# Editing a minibinder against peptide deformylase

Target, peptide deformylase from an Aerophobetes bacterium (possibly one domain of the protein): MSNNLIRKYGDPILREVCKPVGKVSETERKIFTTMIELMNSNEGIGLAAPQIGISRRIIVAKFDGYLLKLIDPRIIEKKGEEILTEGCLSIPEVYIKVPRAKKIKIQALDEDGKTRVIQADGMLSRIIQHEIDHLNGILIIDYATEKEKDKVKNQLKRIKTHTKMILKVKNKAFSSMDKAI

Starting binder, 71 residues: RVERLAEFFESNGFTRDEALELAAEIARMKGPDARELLREVFEDLKELARADGDDEEAETLDEQLEEFLDD

In silico complex, binder last:
């Protein structure tokens, strides 16, 4: 499937536990380029690789003039808790209150394959936790109360039906082309 | 023809990029497969319209489908 679209709620890839990269190469740098372009064109502040159809543990986060490009990120410390409203490019027009740690320490690889330890707080901490959830198949709607779910159920159904249509088209087109040999 | 189908998808809530990709994929399909797929997609769109209580839109979708099937 094309990597030019943001994958939306209902797509099975958003529920996969992504595989680690391990050894960083030019492949990951190209993935970052694609992710950053799609994040920016959709006015996002974070993106995870499964949202562009790549089941690998790669995220980007943009905040306060900084751009983080992280590979195989793992949270090694969490402190505090705060509940704030979050949206997601994969679930348009749906907003959920999500508890996150106020401060985190993460270990990751950078785009040169070097191990980094990063401390983040506030909004940056929230963005990174949100994107790491994507790597584990976790969506903001998983935190929703029953009242919140009821409020957004029609929009979720609409998104899921659109996703179903996109996947049907792509699967059928692939099958129609794949009869040679 | 691809532009017309893309405009249709965009008017039905798909982003421009989604609409263009859907139209291009359908255009690469064999005629019978493309027709079957269009019927399935239009049934999903009608389901959304009925869920919103818009039976008139569901009927309009049937007319629009026939126009695309004639292409």
């Amino acid at each position: 499937m094309s990597n030019n679209l943001i994958r939306k709620y209902g797509d099975p890839i958003l529920r996969e536990v992504c595989k680690p990269v391990g050894k960083v190469s030019e492949t990951e740098r190209k993935i970052f380029t694609t992710m950053i372009e799609l994040m920016n064109s959709n006015e996002g502040i974070g993106l995870a690789a499964p949202q562009i159809g790549i089941s690998r543990r790669i995220i980007v986060a943009k905040f306060d003039g900084y751009l983080l490009k992280l590979i195989d990120p793992r949270i090694i410390e969490k402190k505090g808790e705060e509940i704030l409203t979050e949206g997601c490019l994969s679930i348009p027009e749906v907003y959920i209150k999500v508890p996150r740690a106020k401060k985190i320490k993460i270990q990751a690889l950078d785009e040169d394959g070097k191990t980094r330890v990063i401390q983040a707080d506030g909004m940056l901490s929230r963005i990174i936790q949100h994107e790491i959830d994507h790597l584990n198949g976790i969506l903001i709607i998983d935190y929703a109360t029953e009242k919140e779910k009821d409020k957004v159920k029609n929009q979720l159904k609409r998104i899921k039906t659109h996703t179903k249509m996109i996947l049907k088209v792509k699967n059928k087109a692939f099958s129609s082309m794949d009869k040679a040999i | 023809r691809v532009e017309r189908l893309a405009e249709f998808f965009e008017s039905n809530g798909f982003t421009r990029d989604e609409a263009l990709e859907l139209a291009a994929e359908i255009a690469r399909m064999k005629g019978p497969d493309a027709r079957e797929l269009l019927r399935e997609v239009f049934e999903d769109l009608k389901e959304l319209a009925r869920a919103d209580g818009d039976d008139e839109e569901a009927e309009t979708l049937d007319e629009q489908l026939e126009e695309f099937l004639d292409d």

The site lies mostly along a helix near the target's C-terminus. There, hydrophobic Met165, Ile166 and Val169 sit beside His162, among positively charged residues including Arg158, Lys164, Lys168, Lys170 and Lys172. A target loop adds Leu5 and Lys8.

All structures and binding outcomes here are computed rather than measured. Each step edits the running best and is compared with it.

## Step 1: Phe14→Leu/Glu36→Thr/Leu45→Val

What happens when a loop residue and two helix 3 residues of the binder shrink?

Prediction: The combination is computed to be strongly unfavorable. In the starting binder, Phe14 rests against the target's His162, Met165 and Ile166, Leu45 meets Met165, and Glu36 forms a salt bridge with Lys172. The variant has no reliable placement, and no single edit can be blamed. The starting design remains the running best.

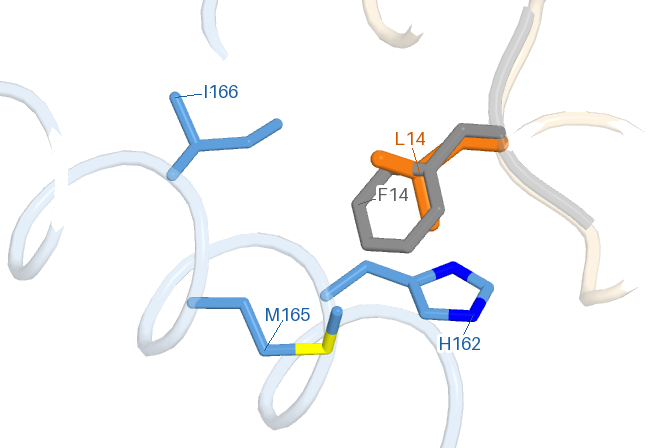
Phe14→Leu near target His162, Met165 and Ile166, with the old side chain gray, the new one orange and target residues blue. These views use one predicted model apiece and draw its polar contacts as dashes; the description keeps to bonds found in a majority of the models.

## Step 2: Gly13→Gln

How does glutamine fare at this binder loop position?

Prediction: Gly13→Gln is computed to be favorable. Glycine only grazes target His162, whereas glutamine lies against target Arg158 and hydrogen-bonds to it. An amide can accept a hydrogen bond from arginine, which plausibly explains the gain. The edit is carried forward.

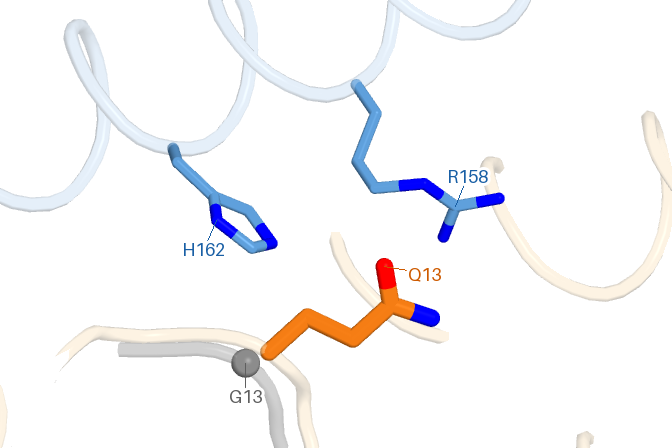
Gly13→Gln with target Arg158 and His162.

## Step 3: Glu21→Phe

What does an aromatic ring in place of an acid do on binder helix 2?

Prediction: The edit is computed to be favorable and joins the running best. Glu21 touches target Leu5 and pairs with Lys170. Phenylalanine gives up that salt bridge and packs against the target's Leu5, Val169 and Lys170. Burying nonpolar surface seems to outweigh the losses, which also include binder Glu18 on target Leu5, binder Ile26 on target Val169, and binder Asp33's hydrogen bond to target Ser176.

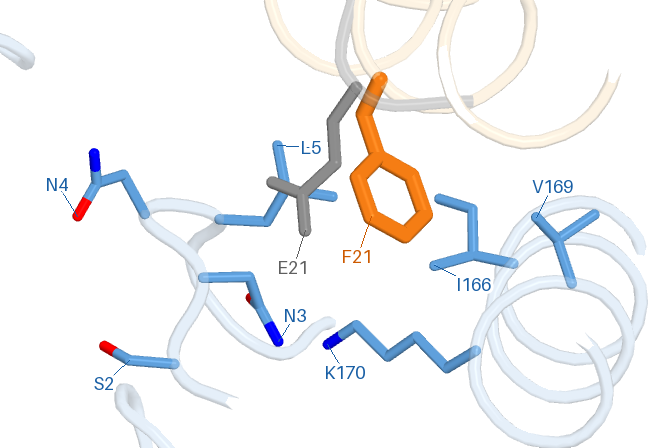
Glu21→Phe with target residues including Leu5, Ile166, Val169 and Lys170.

## Step 4: Met29→Phe

How does a ring fare in the loop after binder helix 2?

Prediction: Met29→Phe is computed to be strongly unfavorable and is dropped. Methionine lies against target Lys172 and Ala173, but phenylalanine finds no lasting contact, and the binder shifts on the target. A rigid ring may not fit where a flexible chain does.

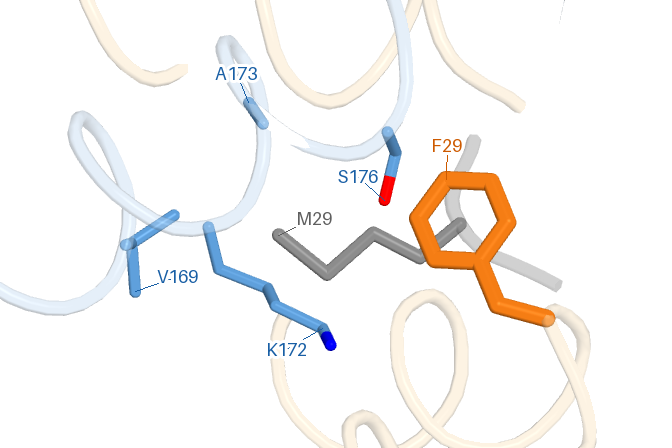
Met29→Phe with target Val169, Lys172, Ala173 and Ser176.

## Step 5: Asp44→Phe

What follows when an acid on binder helix 3 becomes aromatic?

Prediction: The computed effect is very unfavorable. Asp44 packs against target Lys164 and Met165 and forms salt bridges with Lys164 and Lys168. With phenylalanine, the binder cannot be placed with confidence. Lost charge pairing is a likely cause, though added bulk may contribute. Asp44 stays.

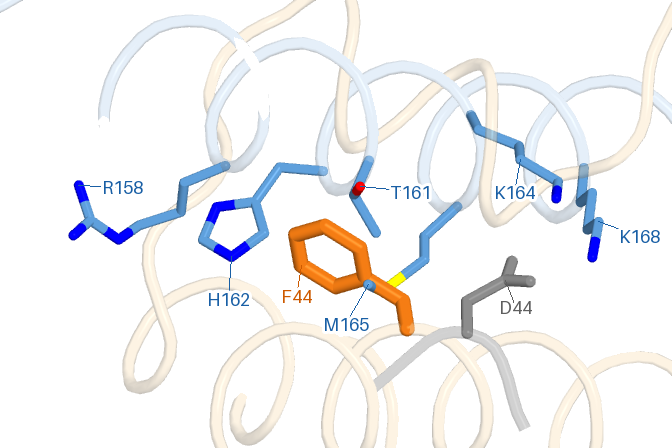
Asp44→Phe, overlaid on the earlier pose, near target Lys164, Met165 and Lys168.

## Step 6: Met29→Phe/Val41→Leu

What if the loop phenylalanine comes with a longer side chain on binder helix 3?

Prediction: The pair is computed to be strongly unfavorable and is not kept. In the running best, Met29 meets target Lys172 and Ala173, and Val41 meets target Met165. The variant's position is uncertain. Step 4 suggests that Met29→Phe could account for the loss, so this says little about Val41→Leu.

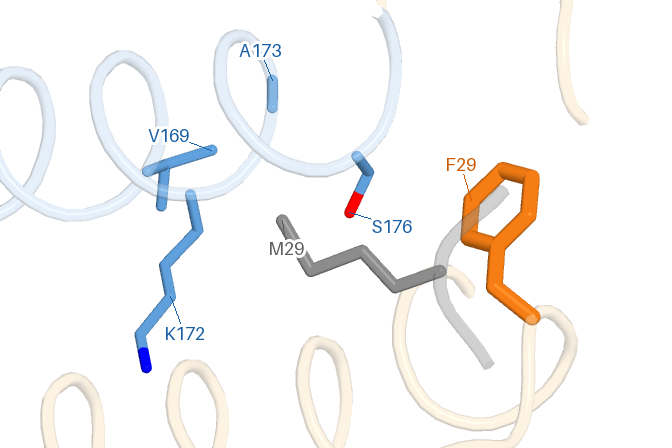
Met29→Phe, overlaid on the earlier pose, near target Lys172 and Ala173.

## Step 7: Asp44→Phe/Ala51→Glu

What happens when binder helix 3 loses one acid and gains another farther along?

Prediction: Together the edits are computed to be very unfavorable. Beforehand, Asp44 pairs with target Lys164 and Lys168, while Ala51 just brushes target Lys157. No dependable complex emerges afterward, so the new glutamate does not appear to offset Asp44→Phe. The running best is unchanged.

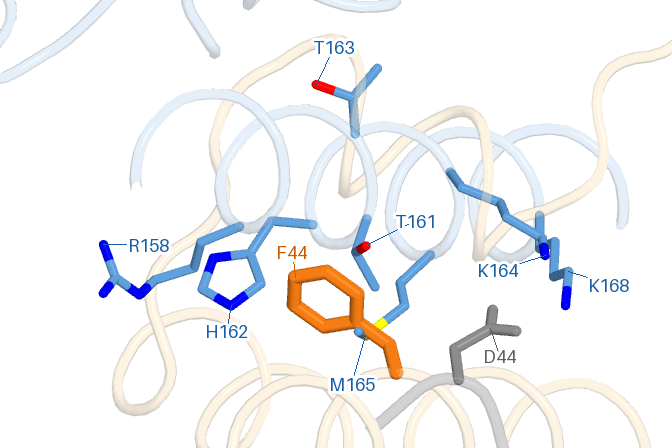
Asp44→Phe, set on the earlier pose, beside target Thr161, Lys164, Met165 and Lys168.

## Step 8: Leu45→Tyr

How does tyrosine compare with leucine on binder helix 3?

Prediction: Leu45→Tyr is computed to be strongly unfavorable. Leucine sits against target Met165, while tyrosine meets target His162 instead. The larger ring with its polar tip probably suits the space beside the methionine poorly. Leu45 stays.

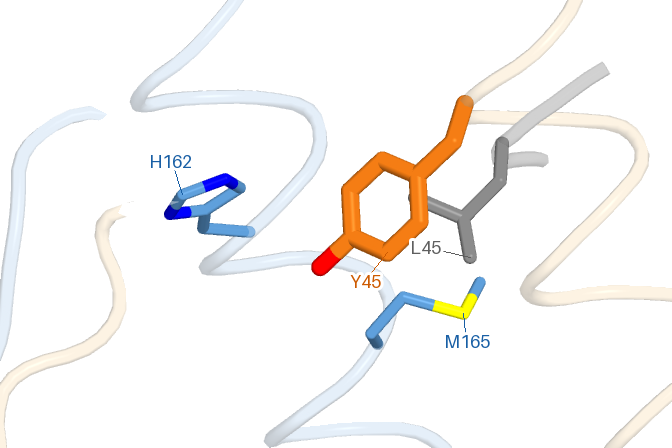
Leu45→Tyr with target His162 and Met165.

## Step 9: Phe14→Arg/Asp44→Ser

What do arginine in the binder's loop and serine on its helix 3 do together?

Prediction: The computed outcome is very unfavorable, and neither edit is kept. Phe14 covers target His162, Met165 and Ile166, and Asp44 pairs with target Lys164 and Lys168. The variant has no convincing placement. Adding a positive charge and removing a negative one may be costly beside so many lysines, as may losing the ring, but these effects cannot be separated.

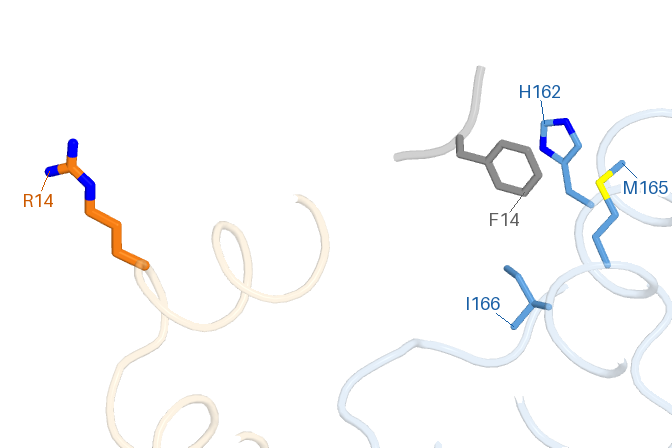
Phe14→Arg, overlaid on the earlier pose, near target His162, Met165 and Ile166.

## Step 10: Thr15→Ala/Leu37→Phe/Asp44→Lys

How does the binder respond to a smaller loop residue, plus a ring and a charge reversal on helix 3?

Prediction: This set is computed to be strongly unfavorable and is discarded. In the running best, Thr15 skims target Lys8, Leu37 contacts target Lys168, Val169 and Lys172, and Asp44 bridges target Lys164 and Lys168. The variant cannot be reliably positioned. Binder Lys44 could repel those lysines, although the other edits may share the blame.

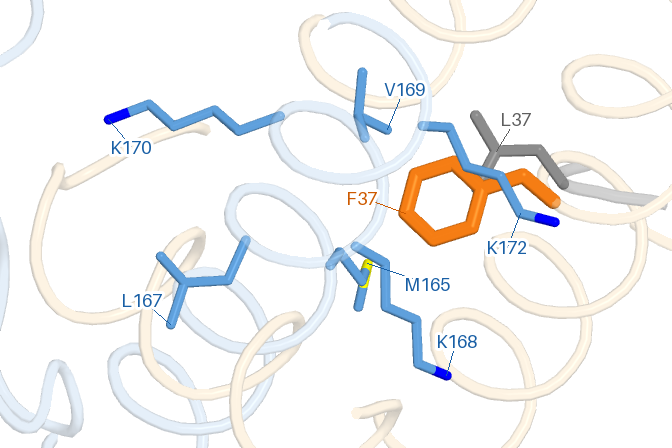
Leu37→Phe, overlaid on the earlier pose, near target Lys168, Val169 and Lys172.

## Step 11: Asn12→Gln/Gln13→Gly/Asp33→Glu

What if two polar binder side chains lengthen while position 13 returns to glycine?

Prediction: The combination is computed to be favorable, and all three edits carry forward. On helix 1, Gln12 keeps the backbone hydrogen bond to target His162. Gly13 gives up the contacts with target Arg158. On helix 3, Glu33 hydrogen-bonds to target Ser176, which Asp33 scarcely reaches. Elsewhere, binder Glu18 regains target Leu5, and binder Glu36 loses its salt bridge to target Lys172.

Glutamate's extra reach may help, but no edit is isolated, so this does not show that glycine beats glutamine at 13.

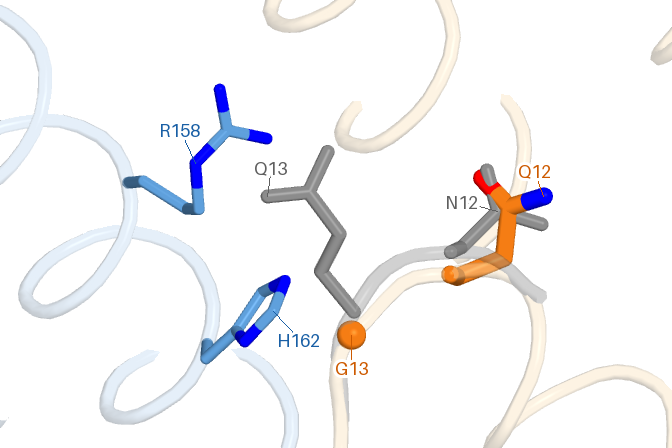
Asn12→Gln/Gln13→Gly with target Arg158 and His162.

## Step 12: Glu18→Gln/Glu33→Asn/Val41→Ile

What comes of turning two binder acids into amides and enlarging a valine?

Prediction: The edits are computed to be unfavorable and are dropped. On helix 2, Gln18 touches target Lys8 and Ile166 but lacks glutamate's salt bridge to Lys8 and its contact with Leu5. Asn33 loses the hydrogen bond to target Ser176. Ile41 only grazes target Met165 and Val169, whereas valine packs against Met165. Target Ile166 trades binder Phe14 for Phe21, and binder Glu25 leaves target Ala173. Several of these losses could contribute.

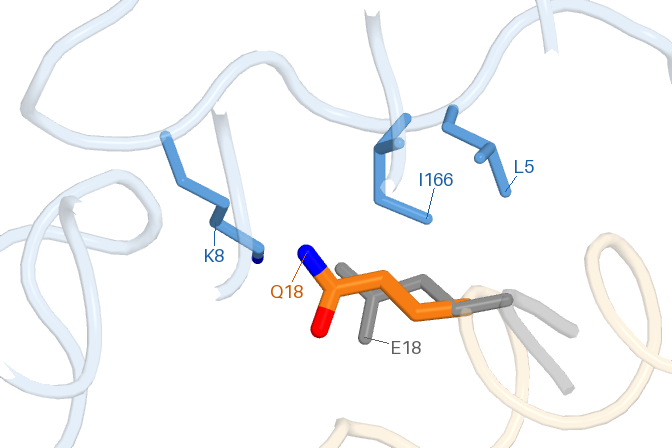
Glu18→Gln with target Leu5, Lys8 and Ile166.

## Step 13: Gln12→Ile

How does a branched hydrophobic residue fare at the end of binder helix 1?

Prediction: Gln12→Ile is computed to be unfavorable, so glutamine stays. The backbone hydrogen bond to target His162 gives way to a faint contact. Binder Glu25 and Asp44 also lose their packing against target Ala173 and Met165, respectively. Branching close to the backbone may disturb the geometry that the hydrogen bond needs.

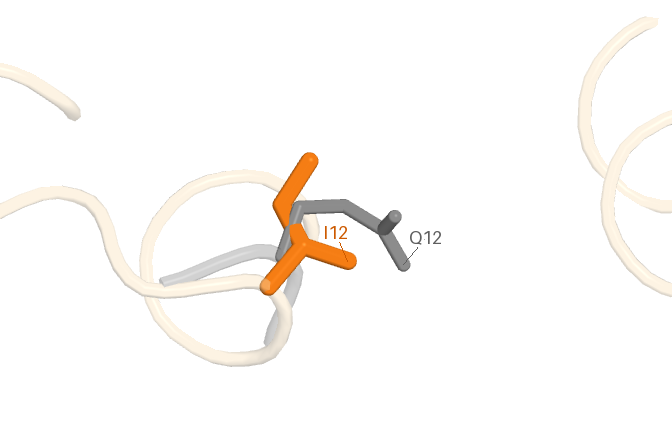
Gln12→Ile, with no target residue near enough to be drawn.

## Step 14: Leu37→Ile/Val41→Leu

What happens when two aliphatic residues on binder helix 3 change shape?

Prediction: The pair is computed to be favorable and enters the running best. Position 37 keeps target Val169 and exchanges Lys172 for Lys168. Leu41 retains valine's contact with target Met165 and also reaches Val169. Binder Glu36 recovers its salt bridge to target Lys172, while binder Glu25 leaves target Ala173. Fuller coverage of the hydrophobic patch may explain the gain, though the credit belongs to the pair.

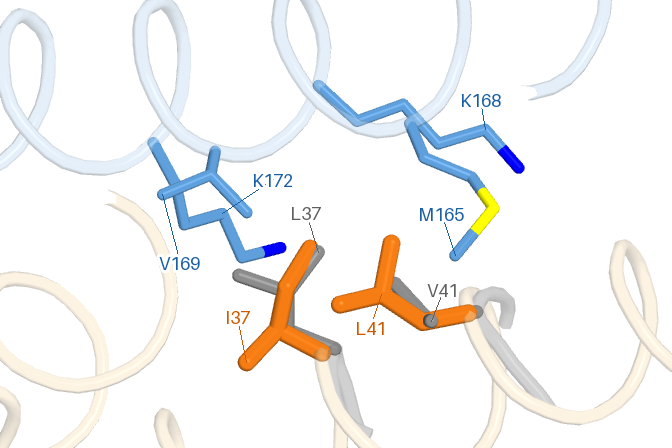
Leu37→Ile/Val41→Leu with target Met165, Lys168, Val169 and Lys172.

## Step 15: Glu33→Tyr/Asp44→Ile/Asp52→Glu

What results from editing three acids along binder helix 3?

Prediction: The set is computed to be strongly unfavorable and is not adopted. Glu33 packs against target Lys172 and hydrogen-bonds to Ser176, while Tyr33 merely brushes Lys172. Ile44 lies against target Lys164, Met165 and Lys168 but cannot form aspartate's salt bridges. Binder Phe21 also loses target Val169.

Glu52 pairs with target Arg158, where Asp52 has no stable partner, and binder Glu40 pairs with target Lys168. These new salt bridges apparently do not make up for the losses.

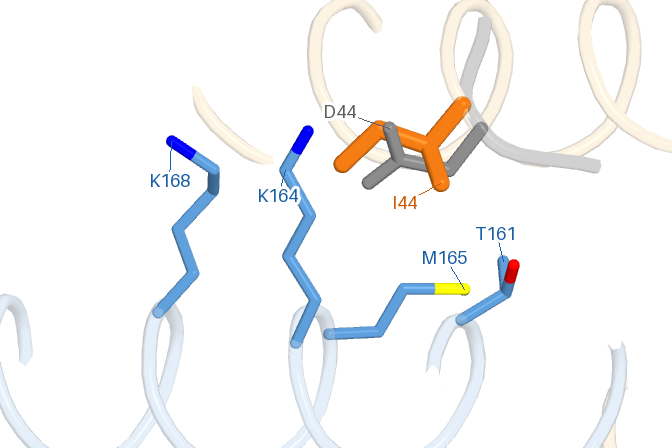
Asp44→Ile with target Thr161, Lys164, Met165 and Lys168.

## The final design

The overall best comes from step 14 and carries Asn12→Gln/Glu21→Phe/Asp33→Glu/Leu37→Ile/Val41→Leu. It is computed to be far more favorable than the start, and its interface is predicted with confidence.

Final sequence: RVERLAEFFESQGFTRDEALFLAAEIARMKGPEAREILRELFEDLKELARADGDDEEAETLDEQLEEFLDD

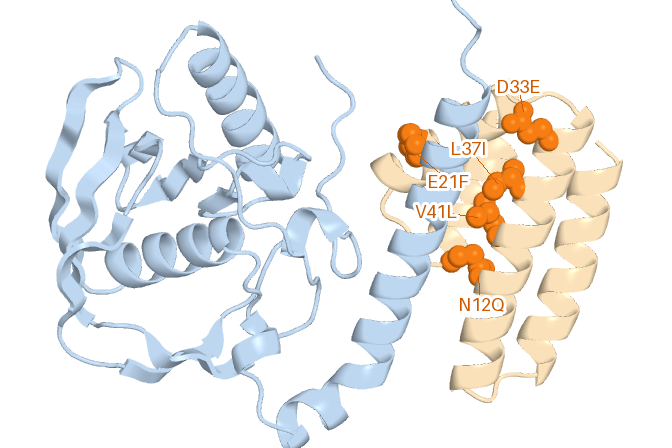
The final complex, with the target pale blue, the binder pale orange and side chains that differ from the start as orange spheres.

## What this target wants from a binder

The predictions favor a well-fitted hydrophobic surface over target Met165, Ile166 and Val169. The binder supplies it with aromatic Phe14 and Phe21 and aliphatic Leu22, Ile37, Leu41 and Leu45. At the edges, flexible Met29 meets target Lys172, and Leu48 meets target Lys157, Arg158 and Thr161.

Around that core, the favored designs place acids beside target lysines: binder Asp44 at Lys164 and Lys168, Glu18 at Lys8, and Glu36 at Lys172. Hydrogen bonds from binder Glu33 to target Ser176, and through the backbone between binder Gln12 and target His162, complete the rim. Glutamine at binder position 13 is favorable when tried alone, though the final design does without it.

The predictions argue against phenylalanine at binder position 29, tyrosine at 45 and isoleucine at 12, each tested alone. Every variant replacing Asp44 is computed to be strongly unfavorable, although only phenylalanine is tested there by itself. Keeping Phe14 also looks prudent, but that evidence comes only from combined edits.